Designing a nanobody against the CRISPR protein Cse2/CasB

The target was the type I-E CRISPR-associated protein Cse2/CasB from Sphingomonas, possibly a single domain of it.

Target sequence: MVEISKQFGSRDRDLRGAPPTMSSGDRAALRRMDLKREHVVDVAVIKLLTEVKIPRHVQMLDWQRWRMIAHIAAILSGTGKLTAHAPFRRFGAVLNEAGYSENRLLRLLSTHGDALYDQVYRATRIIAQKGKQPVDLWTMYHLLDPDQKQAERARIRIAQDYYTAEVADKGDVE

Starting nanobody, numbered sequentially rather than by an antibody scheme: QVQLVESGGGLVQAEGSLRLSCLVSGDTSNAVLIGWYRQAPGKQREFVARILLDVVTQYADSVRGRFTISKDNSKKTLYLQMGSLQPEDTAVYYCRLASPETYWGQGTQVTVSS

Folding the sequences together gives this model.
């Protein structure tokens, strides 16, 4: 995820010192892509994942999740001045900081299947609109896991982090 | 759908103990949160304790170490074991279930005398 986030920014080089290879056109394509068009080959996604050295068989096994991650990273990066990913910026806590309502959170945590992609997209848009990036993209990747055990672990983590932030905030509010 | 019925409230002396029960009926398969809230006279309803996704327990700082939330799935009952009770714990205690629709019980009165 750190390597993916770096492809959208010009300020951070990868650990090898190489500049990002994503063009402005590729970044725009990732921001505008239609995830509902599953039969379309997303050249910008393939370029991104290949640049960060994700093996092609892994790309194809989890293609929809990687398309979503690329899309999220593009939205959160804006025009390239913002960092999309930080592993310590826990998704549930960032949602709370962004003013993501409890009703929205409960809907996110109770949604499964293809509808979950729409909920993650809406959550991403709210984070971007409130300027609360960076955020841990790994949590969203695991939330979208077709393995329900892994997805449930991500739900538990999101809930714990959101409500822990809520308790801290309400300590001073009466 | 979902109905919540609290019981076990009453009058207790300071430093005493009380166990609240919440009987849950209906379809709870999608529940994200089940927990206890309380409202003292003239105050807003506040969080006390909750179980998230059947696994994670959380407590308000004011009750941590004194109260224990638990549930018995076979009896469809949520519990709040309250120990070391103080007069400031006096409130109506409400059971809550959310998924994503929120359900509240009717409340049970807990009064702690000095």
């Amino acid at each position: 995820m750190v390597e993916i986030s770096k492809q959208f920014g010009s300020r951070d080089r990868d650990l090898r010192g190489a500049p990002p290879t994503m063009s402005s056109g590729d970044r725009a394509a990732l921001r505008r892509m239609d995830l509902k068009r599953e039969h379309v080959v997303d050249v910008a996604v393939i370029k991104l994942l290949t640049e960060v050295k994700i093996p092609r068989h892994v790309q194809m096994l989890d293609w929809q999740r990687w398309r979503m991650i690329a899309h999220i990273a593009a939205i959160l990066s804006g025009t390239g001045k913002l960092t999309a990913h930080a592993p310590f910026r826990r998704f549930g806590a960032v949602l709370n900081e962004a003013g993501y309502s409890e009703n929205r959170l409960l809907r996110l945590l109770s949604t499964h299947g293809d509808a979950l992609y729409d909920q993650v997209y809406r959550a991403t848009r709210i984070i971007a609109q409130k300027g609360k990036q960076p955020v841990d993209l790994w949590t969203m990747y695991h939330l979208l896991d077709p393995d329900q055990k892994q997805a449930e672990r991500a739900r538990i983590r999101i809930a714990q982090d959101y409500y822990t932030a809520e308790v801290a905030d309400k300590g001073d509010v009466e | 759908q979902v109905q919540l019925v609290e019981s076990g409230g009453g009058l207790v002396q300071a430093e005493g103990s009380l166990r609240l029960s919440c009987l849950v009926s209906g379809d709870t398969s999608n529940a994200v949160l089940i927990g206890w809230y309380r409202q003292a006279p003239g105050k807003q309803r506040e969080f006390v304790a909750r179980i998230l996704l059947d696994v994670v327990t959380q407590y308000a700082d004011s009750v941590r170490g004194r109260f224990t939330i638990s549930k018995d799935n076979s009896k469809k009952t949520l519990y709040l074991q309250m120990g070391s009770l103080q007069p400031e714990d006096t409130a109506v205690y409400y059971c809550r279930l959310a998924s994503p629709e929120t359900y509240w019980g009717q409340g049970t009165q807990v009064t702690v005398s000095s």

All structures and binding effects described here were computed, and none were measured.

Trial 1. The edit V55Q replaced a CDR2 valine that rested against the target's Ile156. Predicted affinity rose, and this design became the template. Gln55 kept the contact with Ile156, so the contacts alone did not explain the gain. Glutamine may suit the spot because its methylenes can lie on a hydrophobic neighbor while its amide stays free for polar partners.

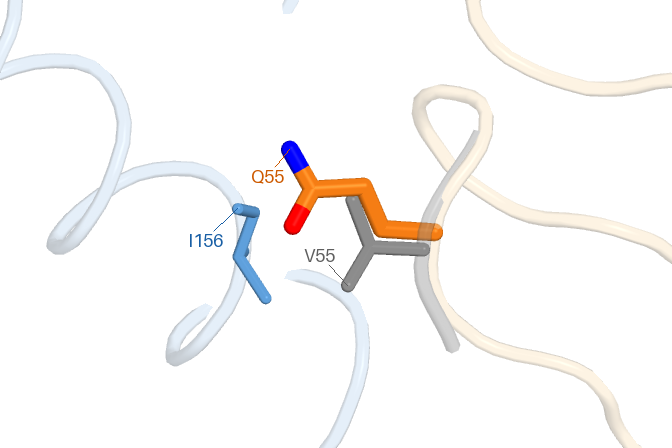
V55Q beside the target's Ile156, with the old side chain in gray, the new one in orange and target residues in blue. Each close-up shows one of several predicted models, with close polar atoms joined by dashes; the discussion ignores those that don't recur across predictions.

Trial 2. L33F and L53F exchanged two leucines for phenylalanines. Leu33 in CDR1 had touched the target's Tyr163, and Leu53 in CDR2 its Arg155 and Ile156. Computed binding went up, and both edits were carried forward. The rings kept those partners, and Phe53 also reached Leu109. Nearby, the binder's Leu52 picked up Gln160, Pro100 moved from Leu106 and Arg107 to Ser110, and Arg50 lost a salt bridge to Asp172. The larger rings probably filled this hydrophobic surface better, though neither could be credited alone.

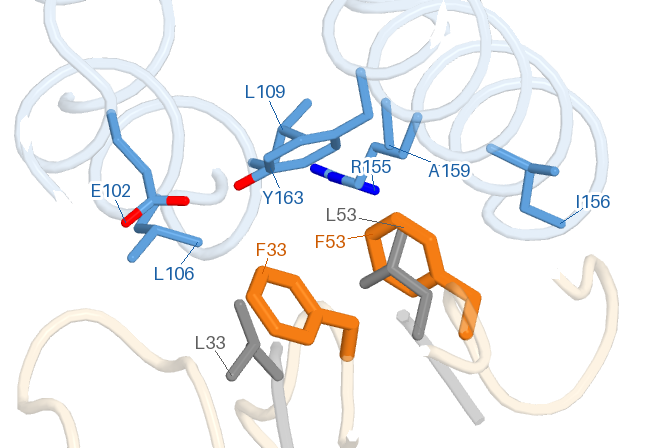
L33F and L53F among target residues including Leu109, Arg155, Ile156 and Tyr163.

Trial 3. Q55D was paired with A98G, changing the glutamine on the target's Ile156 and a CDR3 alanine on its Leu106. Predicted affinity fell sharply, so the template stayed as it was. The model could not place the binder reliably. Aspartate may have been repelled by the target's nearby Glu152, while glycine removed a methyl group and could have loosened the loop. Either might have been responsible.

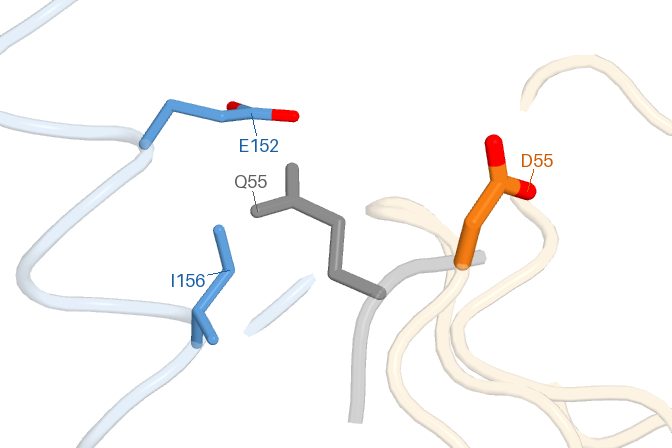
Q55D with the target's Glu152 and Ile156.

Trial 4. S99W put tryptophan in place of a CDR3 serine that only grazed the target's Leu106. The variant was much less likely to bind, by the model, and was dropped. Trp99 lay against Ser110, but the binder shifted and its Pro100 lost that same partner. New contacts from Phe47 to the target's Val167 and from Arg50 to Glu166 did not compensate. The indole probably could not be accommodated without disturbing the fit.

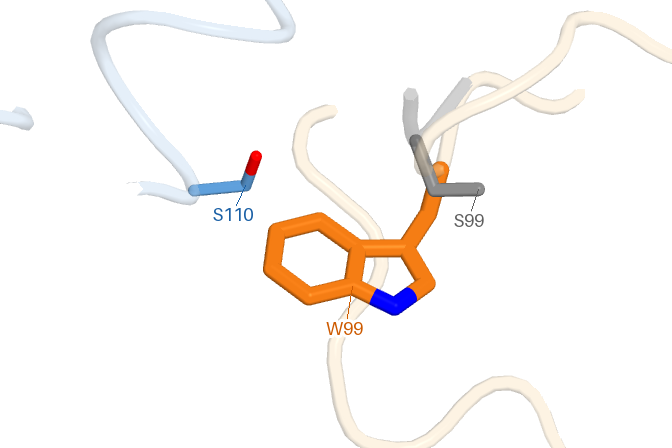
S99W next to the target's Ser110.

Trial 5. Two CDR2 edits, R50G and F53Q, were made together. Arg50 had leaned on the target's Tyr163, and Phe53 on Leu109, Arg155 and Ile156. Computed binding went down steeply, and neither edit was kept. No dependable arrangement of the complex emerged. Deleting one long side chain and making another polar plausibly gave up too much buried surface, but their shares could not be separated.

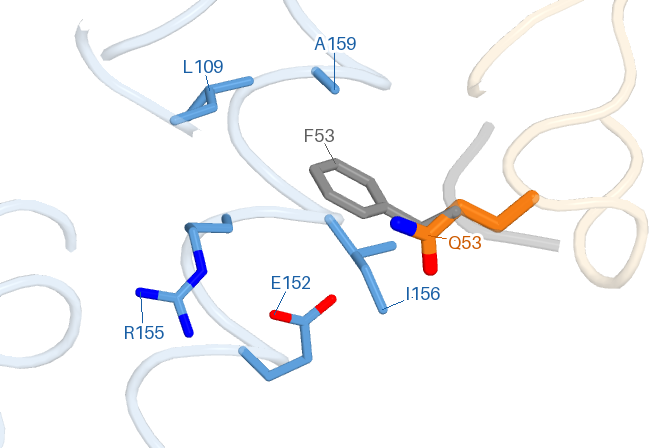
F53Q with the target's Leu109, Glu152, Arg155, Ile156 and Ala159.

Trial 6. R50Y changed only the arginine lying against the target's Tyr163. Predicted affinity was far lower, and the template retained Arg50. With the binder's position uncertain, the new contacts could not be read. Tyrosine is large but rigid and neutral, so the site may need arginine's flexibility or its charge, given the acidic target residues Glu166 and Asp172 in the vicinity.

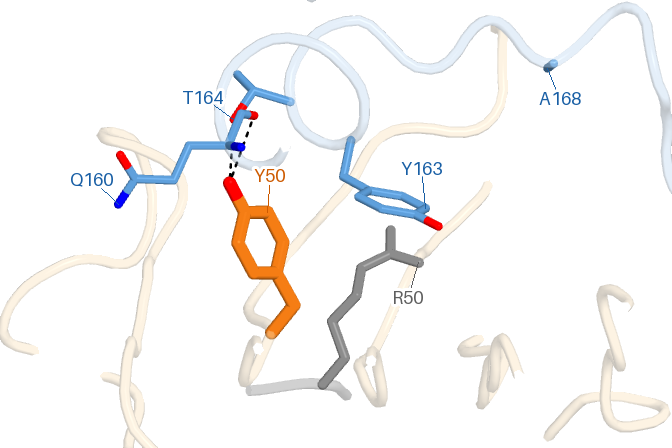
R50Y near the target's Gln160, Tyr163, Thr164 and Ala168.

Trial 7. Y59L altered a tyrosine at the end of CDR2 that had no consistent contact with the target. This design was more likely to bind, by the model, and took over as the template. Leu59 itself only brushed Val167. However, the binder's framework residue Phe47 now lay against Glu166 and Val167, and Arg50 formed a salt bridge with Glu166. The benefit was probably indirect, with the smaller side chain letting this face settle against the end of the target's helix.

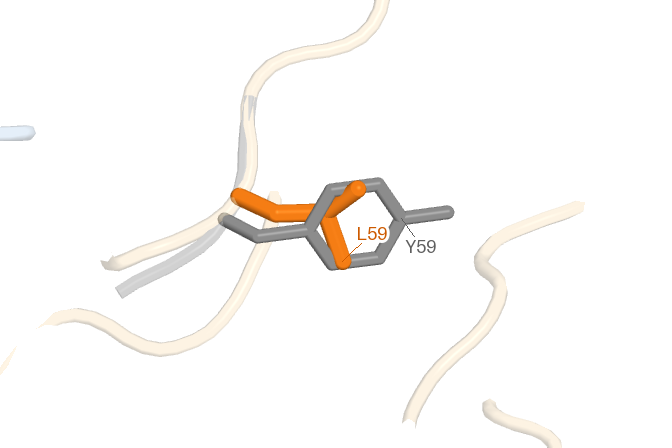
Y59L, with no target residue close enough to be drawn.

Trial 8. A98H introduced histidine at the CDR3 alanine touching the target's Leu106. There was a large fall in predicted affinity, and the edit was discarded. The model found no convincing way to seat the binder. A bulky, polar imidazole is probably a poor substitute for a methyl group held close against a leucine.

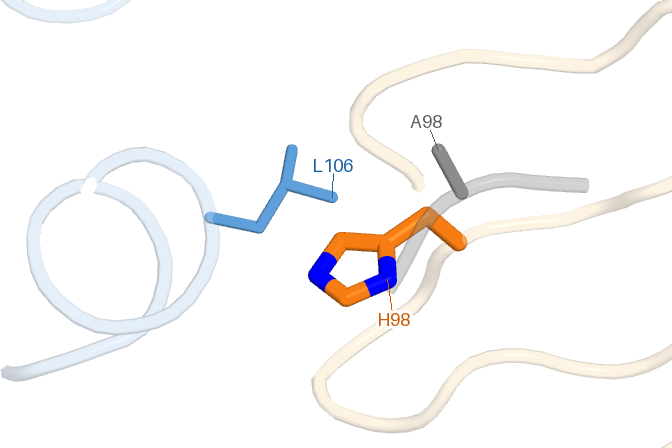
A98H beside the target's Leu106.

Trial 9. With F33R, arginine replaced the CDR1 ring that sat on the target's Tyr163. Computed binding went down heavily, leaving the template unchanged. The predicted complex was too uncertain to assign contacts. Arginine can stack on tyrosine, but here it probably put a charge where a nonpolar side chain was needed.

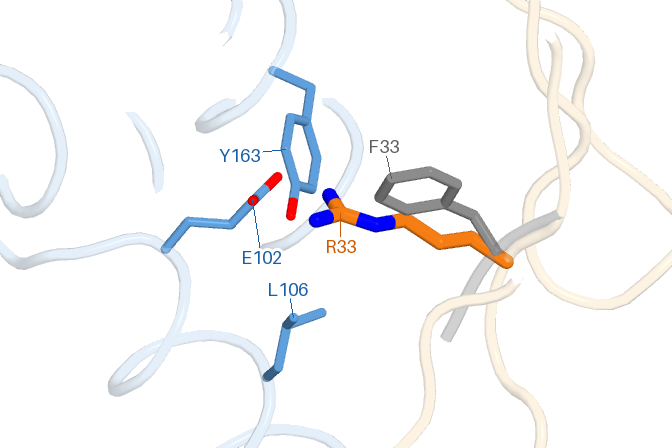
F33R laid onto the earlier design's pose, with the target's Glu102, Leu106 and Tyr163.

Trial 10. Q55R changed a glutamine that, in the current template, touched the target's Ile156 and also hydrogen-bonded to Glu152. Predicted affinity was essentially unchanged, and Gln55 stayed. Arg55 preserved the Ile156 contact and turned the hydrogen bond into a salt bridge. Both side chains offer an aliphatic stem and a donor at the tip, and the cost of desolvating the charge may have canceled any advantage.

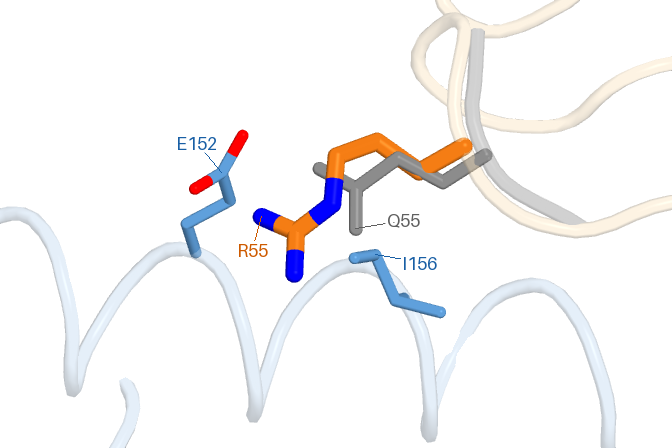
Q55R with the target's Glu152 and Ile156.

Trial 11. F33L restored the original leucine in place of the ring on the target's Tyr163, while S99V replaced the serine skimming Leu106. The pair made the design far less likely to bind, by the model, and was set aside. Leu33 still met Tyr163, but Val99 found no lasting partner and the binder moved. Although Pro100 regained Leu106, Phe47 lost Glu166, Leu52 lost Gln160, and Gln55 lost its hydrogen bond to Glu152. Both replacements of Ser99 had now come with a shift, which cast suspicion on valine, though losing the ring may also have mattered.

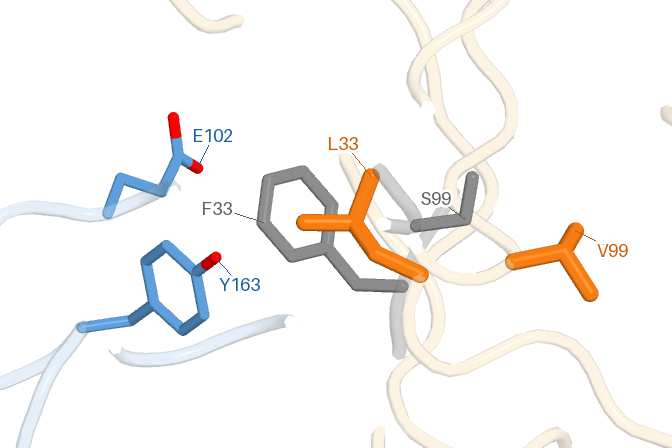
F33L and S99V, with the target's Glu102 and Tyr163.

Trial 12. L52K substituted lysine for the CDR2 leucine nestled against the target's Ala159 and Gln160. Predicted affinity dropped a long way, so Leu52 remained. The model did not settle on a trustworthy binding mode. Leucine probably fits the shallow spot over the small Ala159, where lysine would bury a charge with no obvious acidic partner.

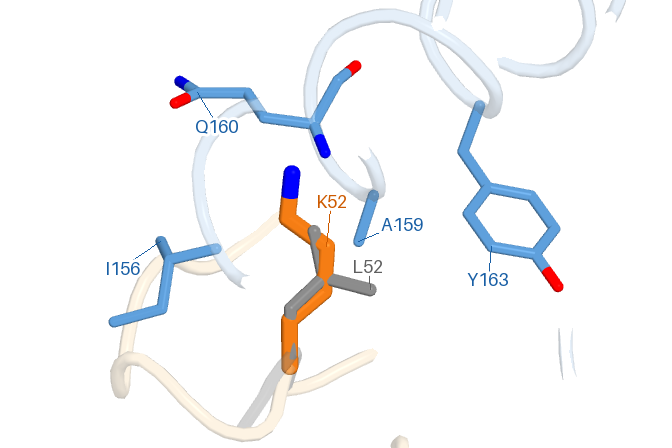
L52K laid onto the earlier design's pose, with the target's Ile156, Ala159, Gln160 and Tyr163.

Trial 13. A98L and P100G both fell in CDR3, where Ala98 touched the target's Leu106 and Pro100 its Ser110. Computed binding went down by a wide margin, and neither was adopted. Leu98 spread across Glu102, Leu106 and Tyr163, whereas Gly100 made only glancing contact with Leu106. Meanwhile the binder's Val32 and Phe53 both came off Leu109, and Gln55 lost its hydrogen bond to Glu152. Leucine may have propped the surfaces apart, or glycine may have removed the stiffness proline gave the loop.

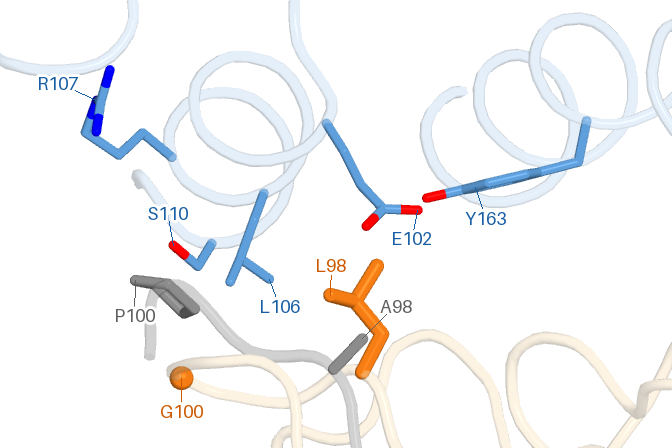
A98L and P100G with the target's Glu102, Leu106, Arg107, Ser110 and Tyr163.

Trial 14. R96E reversed the charge of the CDR3 arginine that formed a salt bridge with the target's Glu102. Predicted affinity was much lower, and the template kept its arginine. The binder no longer had a well-defined position. The simplest reading was that an attractive pair had become two carboxylates repelling each other.

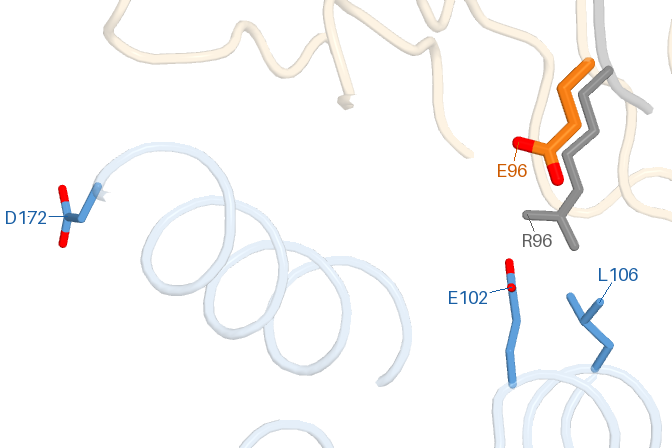
R96E with the target's Glu102, Leu106 and Asp172.

Trial 15. V32R placed arginine at the CDR1 valine that lay on the target's Leu106 and Leu109. By the model, this variant was much less likely to bind, and it was not kept. Its placement on the target was unreliable. A compact hydrophobic side chain suits a patch of leucines, and arginine probably brought both excess length and a poorly solvated charge.

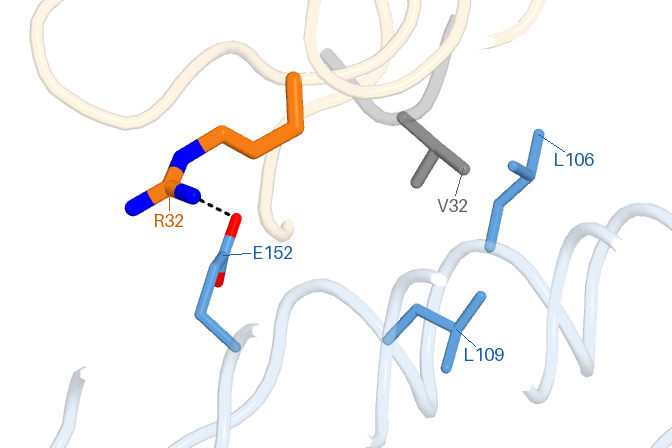
V32R with the target's Leu106, Leu109 and Glu152.

The best design overall was the template from trial 7, carrying L33F, L53F, V55Q and Y59L. Its predicted affinity was far higher than that of the starting nanobody, although the modelled interface was only moderately confident.

Final sequence: QVQLVESGGGLVQAEGSLRLSCLVSGDTSNAVFIGWYRQAPGKQREFVARILFDQVTQLADSVRGRFTISKDNSKKTLYLQMGSLQPEDTAVYYCRLASPETYWGQGTQVTVSS

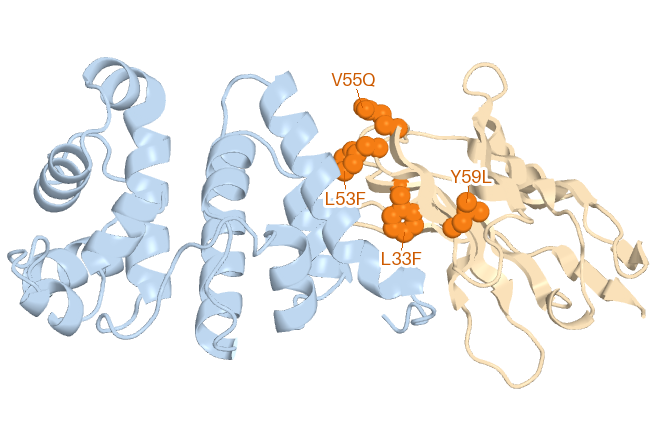
The whole final complex, with the target in pale blue, the binder in pale orange and side chains that differ from the start as orange spheres.

For this target, the predictions favor a hydrophobic center spanning two helices, one bearing Leu106 and Leu109 and the other Ile156, Ala159 and Tyr163. On the binder, that means compact Val32 against the leucines, Leu52 over Ala159, Phe33 on Tyr163 and Phe53 bridging Leu109 and Ile156, with the caveat that the two rings were introduced together. Val56 and Gln58 added contacts along the second helix but were never varied.

Around that center, the predictions favor partners for the target's glutamates: Arg96 for Glu102, Arg50 for Glu166, and a long hydrogen-bond donor at position 55 for Glu152, where glutamine and arginine did about equally well. Leucine is preferred to tyrosine at 59, apparently because it helps Phe47 and Arg50 meet the helix end. In CDR3, the safest choice is the small Ala98 and Ser99 followed by Pro100, although the proline was changed only alongside another edit.

The changes to avoid, by these predictions, are positive charges at 32, 33 or 52, an acid at 96 and possibly 55, tyrosine in place of Arg50, and extra bulk at 98 or 99, where added contacts did not make up for those lost elsewhere.